The target was GroES from Acaryochloris, the co-chaperone that caps the GroEL folding chamber. Its sequence, possibly only part of the protein, was: MTTLALNVSTVSPLGDRVFLKVSKAEEKTAGGILMPDIAREKPQIGEVVSVGLGKRQDDGSNIPMDIQKGDQVLYSKFSGTDIKLGNEDYVLVGEQDLLAVIG

The starting design was a 92-residue minibinder: SEEERELRRGLERFARRYARFKRGRLIRIERNPRDPELHDLAILLVTYAWLFERYLNRAGGSDELMRKAREYLREASRSLREVERRIRRLEQ

The site comprised the target's hydrophobic C-terminal stretch (L98 to G103), the neighboring surface around L74 and S76, and a long loop running roughly from T29 to P43. The binder paired its first strand with the C-terminal stretch and laid its second helix across the rest. All structures and binding outcomes described here were computed, and none was checked by experiment. Each variant was built from the incumbent, the best design up to that point, and compared with it.

The first variant combined I43T, V46E and L73F. Binder I43 and V46 both rested on target L74, with I43 also reaching I102, while binder L73 had no consistent partner. Binding was predicted to be far worse, and the binder could not be placed reliably. Polar side chains probably suited this hydrophobic patch poorly, though no mutation was tested alone.

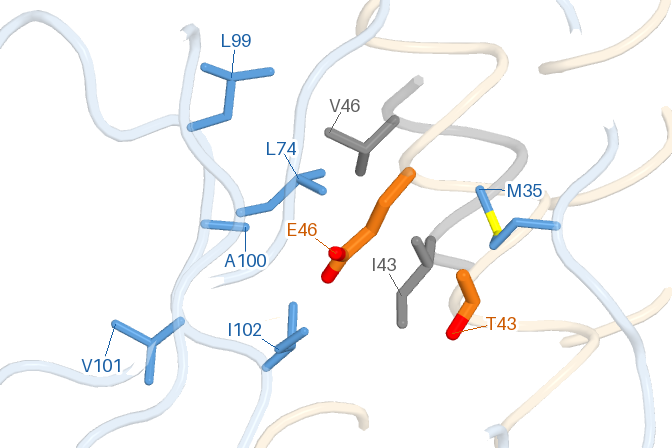
I43T and V46E near target L74 and I102, with old side chains gray, new ones orange and target residues blue. Here and below, any dashes link polar atoms that lie close in one sampled model; the discussion ignores those that don't recur across predictions.

Next came R28A, D40S and R54H. Binder R28 had touched target V101 and G103, D40 had hydrogen-bonded to the target loop at T29, G31 and G32, and R54 had formed a salt bridge with target E41. The set was predicted to impair binding severely. No dependable complex emerged, perhaps because several polar attachments were disturbed together.

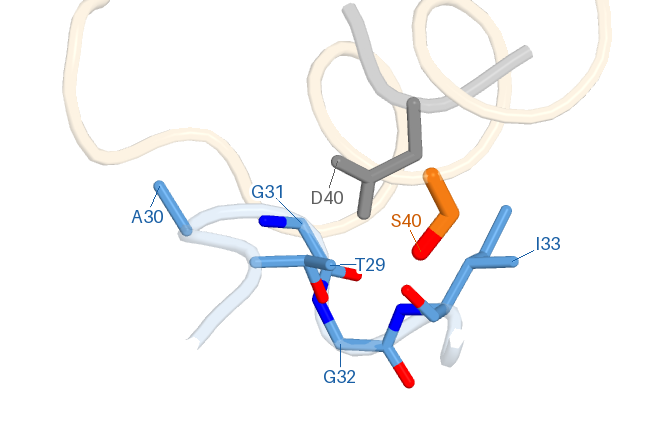
D40S beside target residues T29 to I33.

E71R reversed a charge on the binder's third helix, where the glutamate had made no lasting target contact. It was predicted to be tolerated, with no clear gain, and was not kept. The arginine formed a salt bridge with target D37, but such pairs often add little when water competes for both charges.

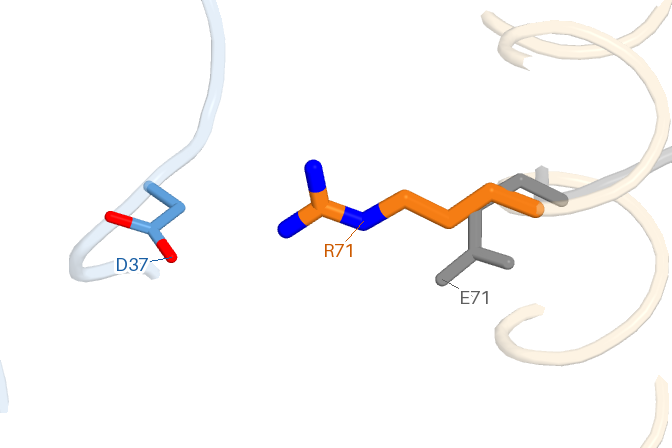
E71R with target D37.

P36V, I43V and V46A replaced a binder proline that grazed target G31 and shortened both side chains over target L74. The variant was predicted to bind far worse and had no convincing placement. The patch may have needed bulk as well as hydrophobicity, although losing the proline could also have loosened the binder's loop.

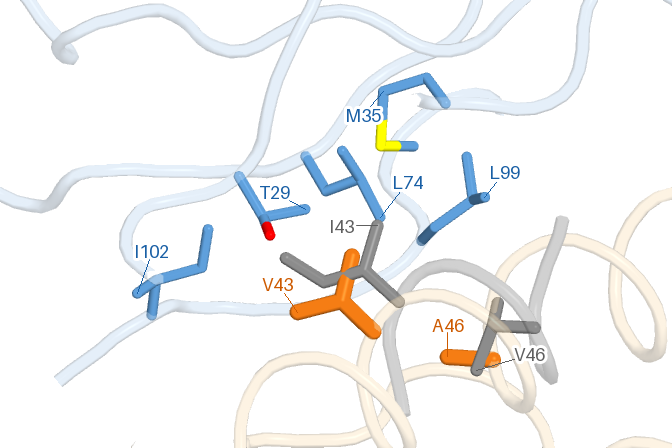
I43V and V46A facing target L74, L99 and I102.

In R28E, Y48V and L51D, the arginine had contacted target V101 and G103, the tyrosine had lacked a regular partner, and the leucine had brushed target A39 and K42. These mutations were predicted to be very damaging, leaving the binding geometry unresolved. The added negative charges might have been unwelcome near acidic target residues such as D71 and E41.

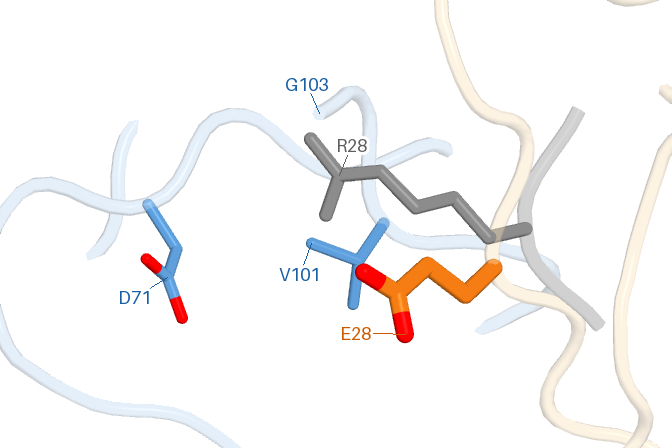
R28E near target D71, V101 and G103.

W50D exchanged a tryptophan lying against target P43, S76 and L99 for a small acid. It was predicted to improve binding and became the incumbent. The aspartate still touched P43 and L99 and now hydrogen-bonded to S76, while the binder's strand gained backbone bonds to target L99 and G103. Binder R54 lost its salt bridge with target E41. A short acceptor plausibly suited the serine hydroxyl and left room for the strands to pair more fully.

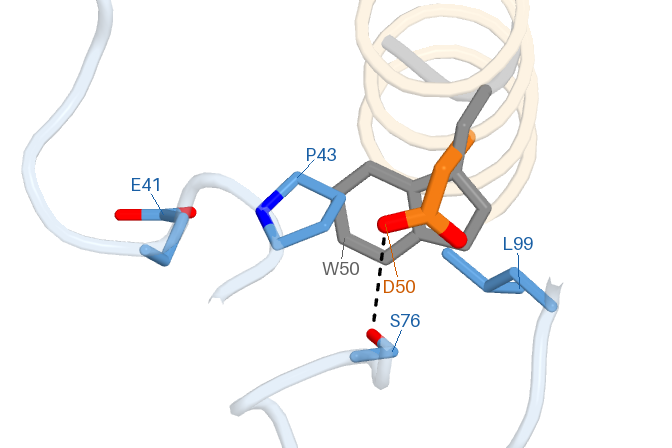
W50D among target P43, S76 and L99.

T47S removed a methyl group from a threonine touching target I38 and P43. Predicted binding was about unchanged, so the incumbent stayed. The serine held P43 but let go of I38, suggesting that the methyl contributed little.

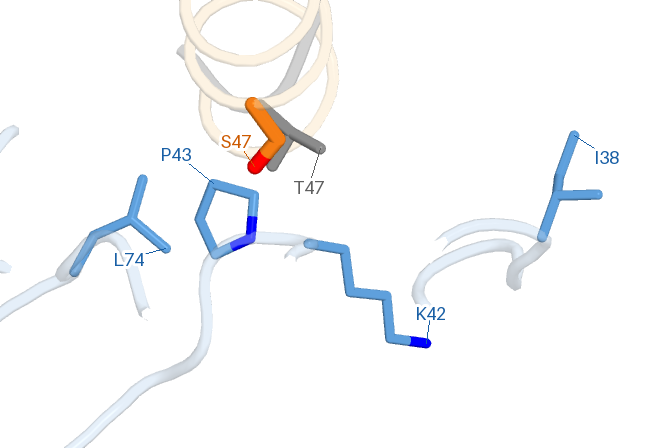
T47S beside target I38 and P43.

L26V, I27K and R28L rewrote the binder's strand. L26 had leaned on target L98 and L99, I27 had made backbone bonds to target L99 and V101, and R28 had paired with target D66. The variant was predicted to bind much worse, with no trustworthy arrangement of the chains. A lysine near hydrophobic target residues and the removal of a salt bridge were both possible causes.

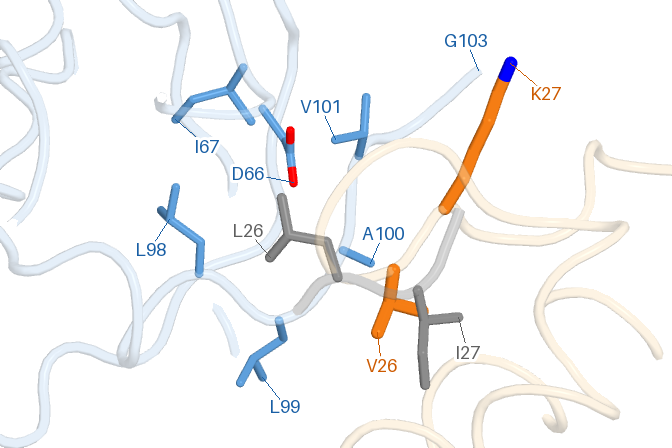
L26V and I27K along target L98 to V101.

Another variant carried I29E, D50Y and Y55F. Binder I29 had covered target A100 within the strand pairing, D50 had bonded to target S76, and Y55 had touched target E41. A large loss of binding was predicted, and the binder's position was uncertain. Burying a charge against A100 may have been costly, as may restoring a large ring at position 50.

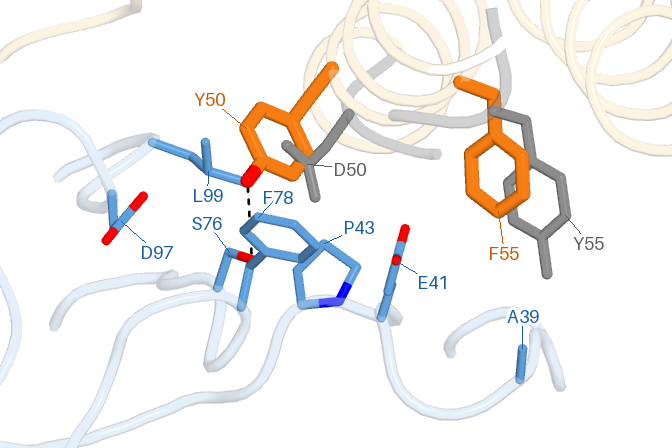
D50Y and Y55F with target E41, S76 and L99.

L26I and L51F were then combined with E71R. Binder L26 had contacted target L98 and L99, L51 had met target I38, E41 and K42, and E71 had been unengaged. This variant was predicted to bind better, and all three mutations were carried forward. I26 spanned target L98 through V101, F51 lay against target E41, and R71 again paired with target D37. Isoleucine's preference for strands offered a plausible explanation, but its share of the gain was not isolated.

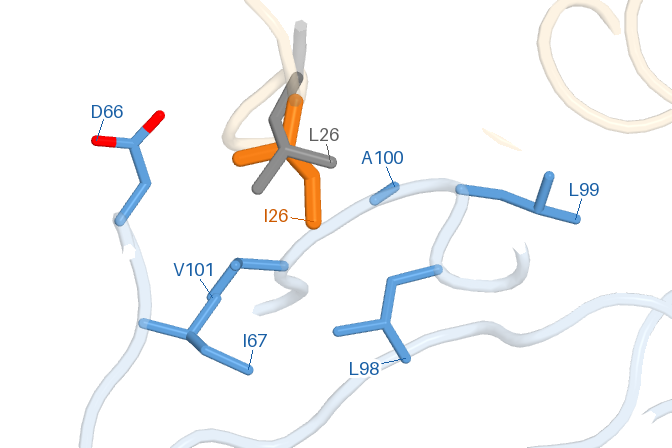
L26I against target L98 to V101.

R28Y, D40K and Y48K altered residues that had touched target D66 and V101, T29 and A30, and I38, respectively. They were predicted to impair binding greatly. The binder shifted, with Y28 on target V101 and G103, K40 on target L34 and P36, and K48 without a stable partner. Lost hydrogen bonds to the target backbone at D66, A30 and G103 may have contributed.

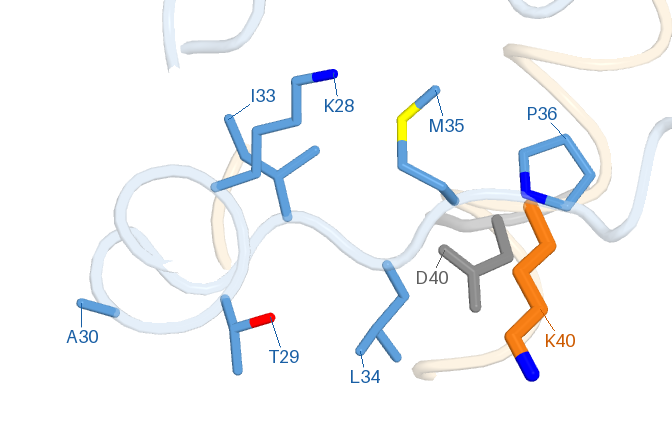
D40K near target T29, A30, L34 and P36.

I27W, R31S and D40Y followed. Binder I27 had rested on target A100, R31 on target G103, and D40 on target T29 and A30. The combination was predicted to be roughly neutral and was set aside. W27 and S31 preserved hydrogen bonds to the target backbone at V101 and G103, while Y40 lay along target E27 to T29. Aspartate therefore seemed dispensable at position 40, at least in this company.

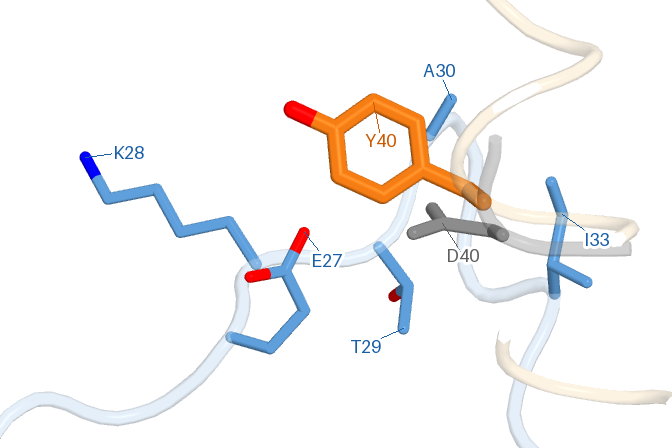
D40Y alongside target E27 to A30.

I26L, L44K and D50Y changed the isoleucine on target L98 to V101, a leucine on target P36 and I38, and the aspartate on target S76 and L99. The variant was predicted to bind worse. Although the binder moved, L26 kept the same partners, K44 retained only target P36, and Y50 hydrogen-bonded to target S76 and D97. The ring's bulk or the lysine's charge may have outweighed the added bond.

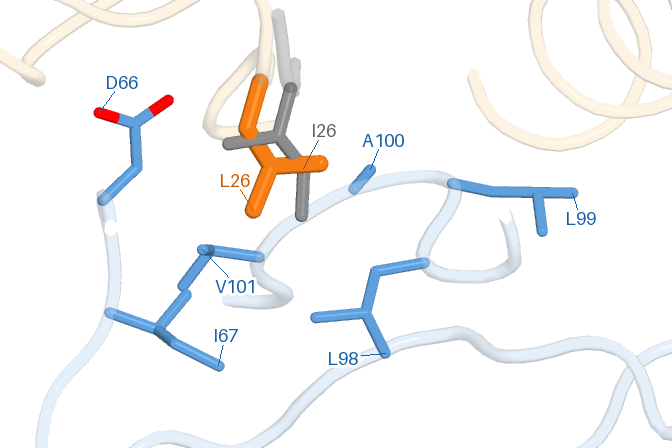
I26L next to target L98 to V101.

With I29R, R34G and T47I, the old isoleucine had touched target A100 and I102, the arginine had no persistent contact, and the threonine had met target I38, E41 and P43. The set was predicted to be highly damaging and gave no reliable complex. As with I29E, a charge facing the hydrophobic target strand was a reasonable but unproven suspect.

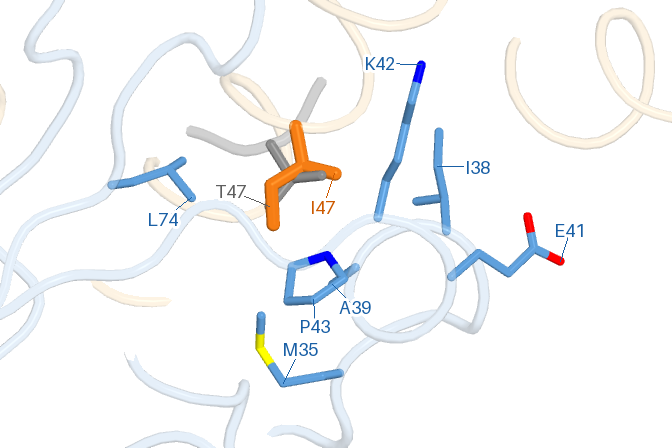
T47I near target I38, E41 and P43.

T47S returned alongside R54V and E75L. Binder T47 had contacted target I38, E41 and P43, R54 had formed a salt bridge with target E41, and E75 had no settled partner. The mutations were predicted to be advantageous, making this the incumbent. The binder settled differently, with S47 on target P43, V54 on target K77 and F78, and L75 on target M35 and R40. Because T47S alone had been neutral earlier, the new hydrophobic contacts seemed the likelier source of the gain.

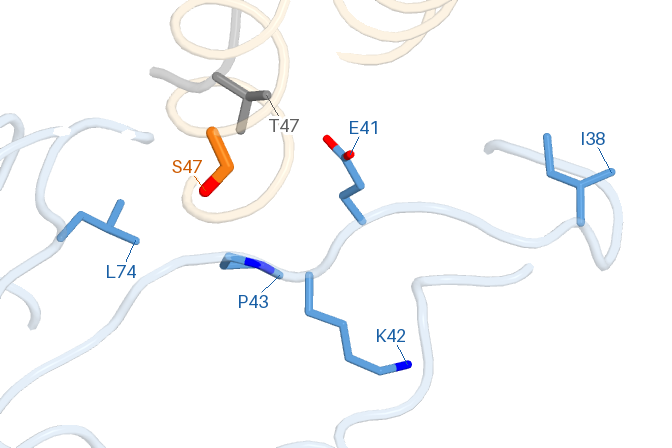
T47S with target I38, P43 and L74.

R25H, I43V and D50P replaced an arginine on target Q96, an isoleucine on target P43, L74 and I102, and the aspartate bonded to target S76 and K77. Binding was predicted to be far worse, and no credible placement was found. Proline could not reproduce the aspartate's hydrogen bonds and probably distorted the helix, while valine may have underfilled the hydrophobic patch.

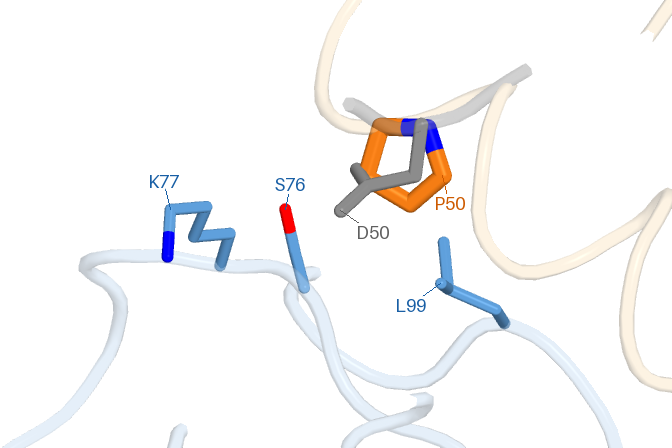
D50P beside target S76, K77 and L99.

The best design carried L26I, T47S, W50D, L51F, R54V, E71R and E75L, and was predicted to bind far better than the start, with a confidently modeled interface. Its sequence was: SEEERELRRGLERFARRYARFKRGRIIRIERNPRDPELHDLAILLVSYADFFEVYLNRAGGSDELMRKARRYLRLASRSLREVERRIRRLEQ

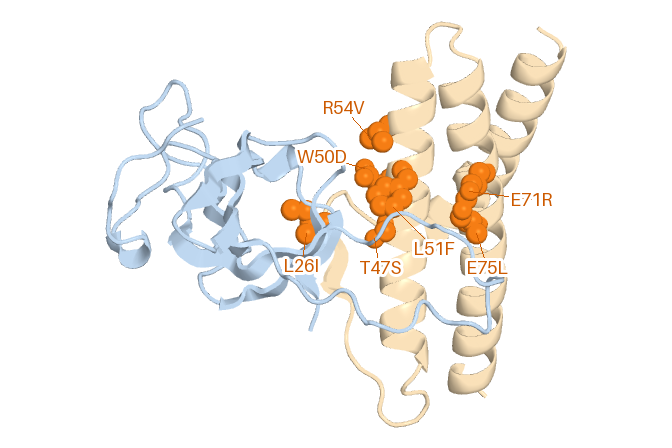
The whole final complex, with the target pale blue, the binder pale orange and side chains that differ from the start as orange spheres.

The predictions favored a binder strand paired with target L99 to G103, with hydrophobic side chains at binder positions 26, 27 and 29 and arginine retained at 28. On the second helix, they favored keeping I43 and V46 over target L74, a small residue at 47 against target P43, and aspartate at 50 facing target S76, the only improvement traced to a single mutation. Nonpolar residues at 54 and 75, reaching target F78 and M35 respectively, were favored as part of a group. The changes to avoid, all inferred from combined mutations, were charges at binder positions 27, 29 and 44, smaller or polar residues at 43 and 46, and proline at 50. Large rings at 50 also appeared less suitable than aspartate.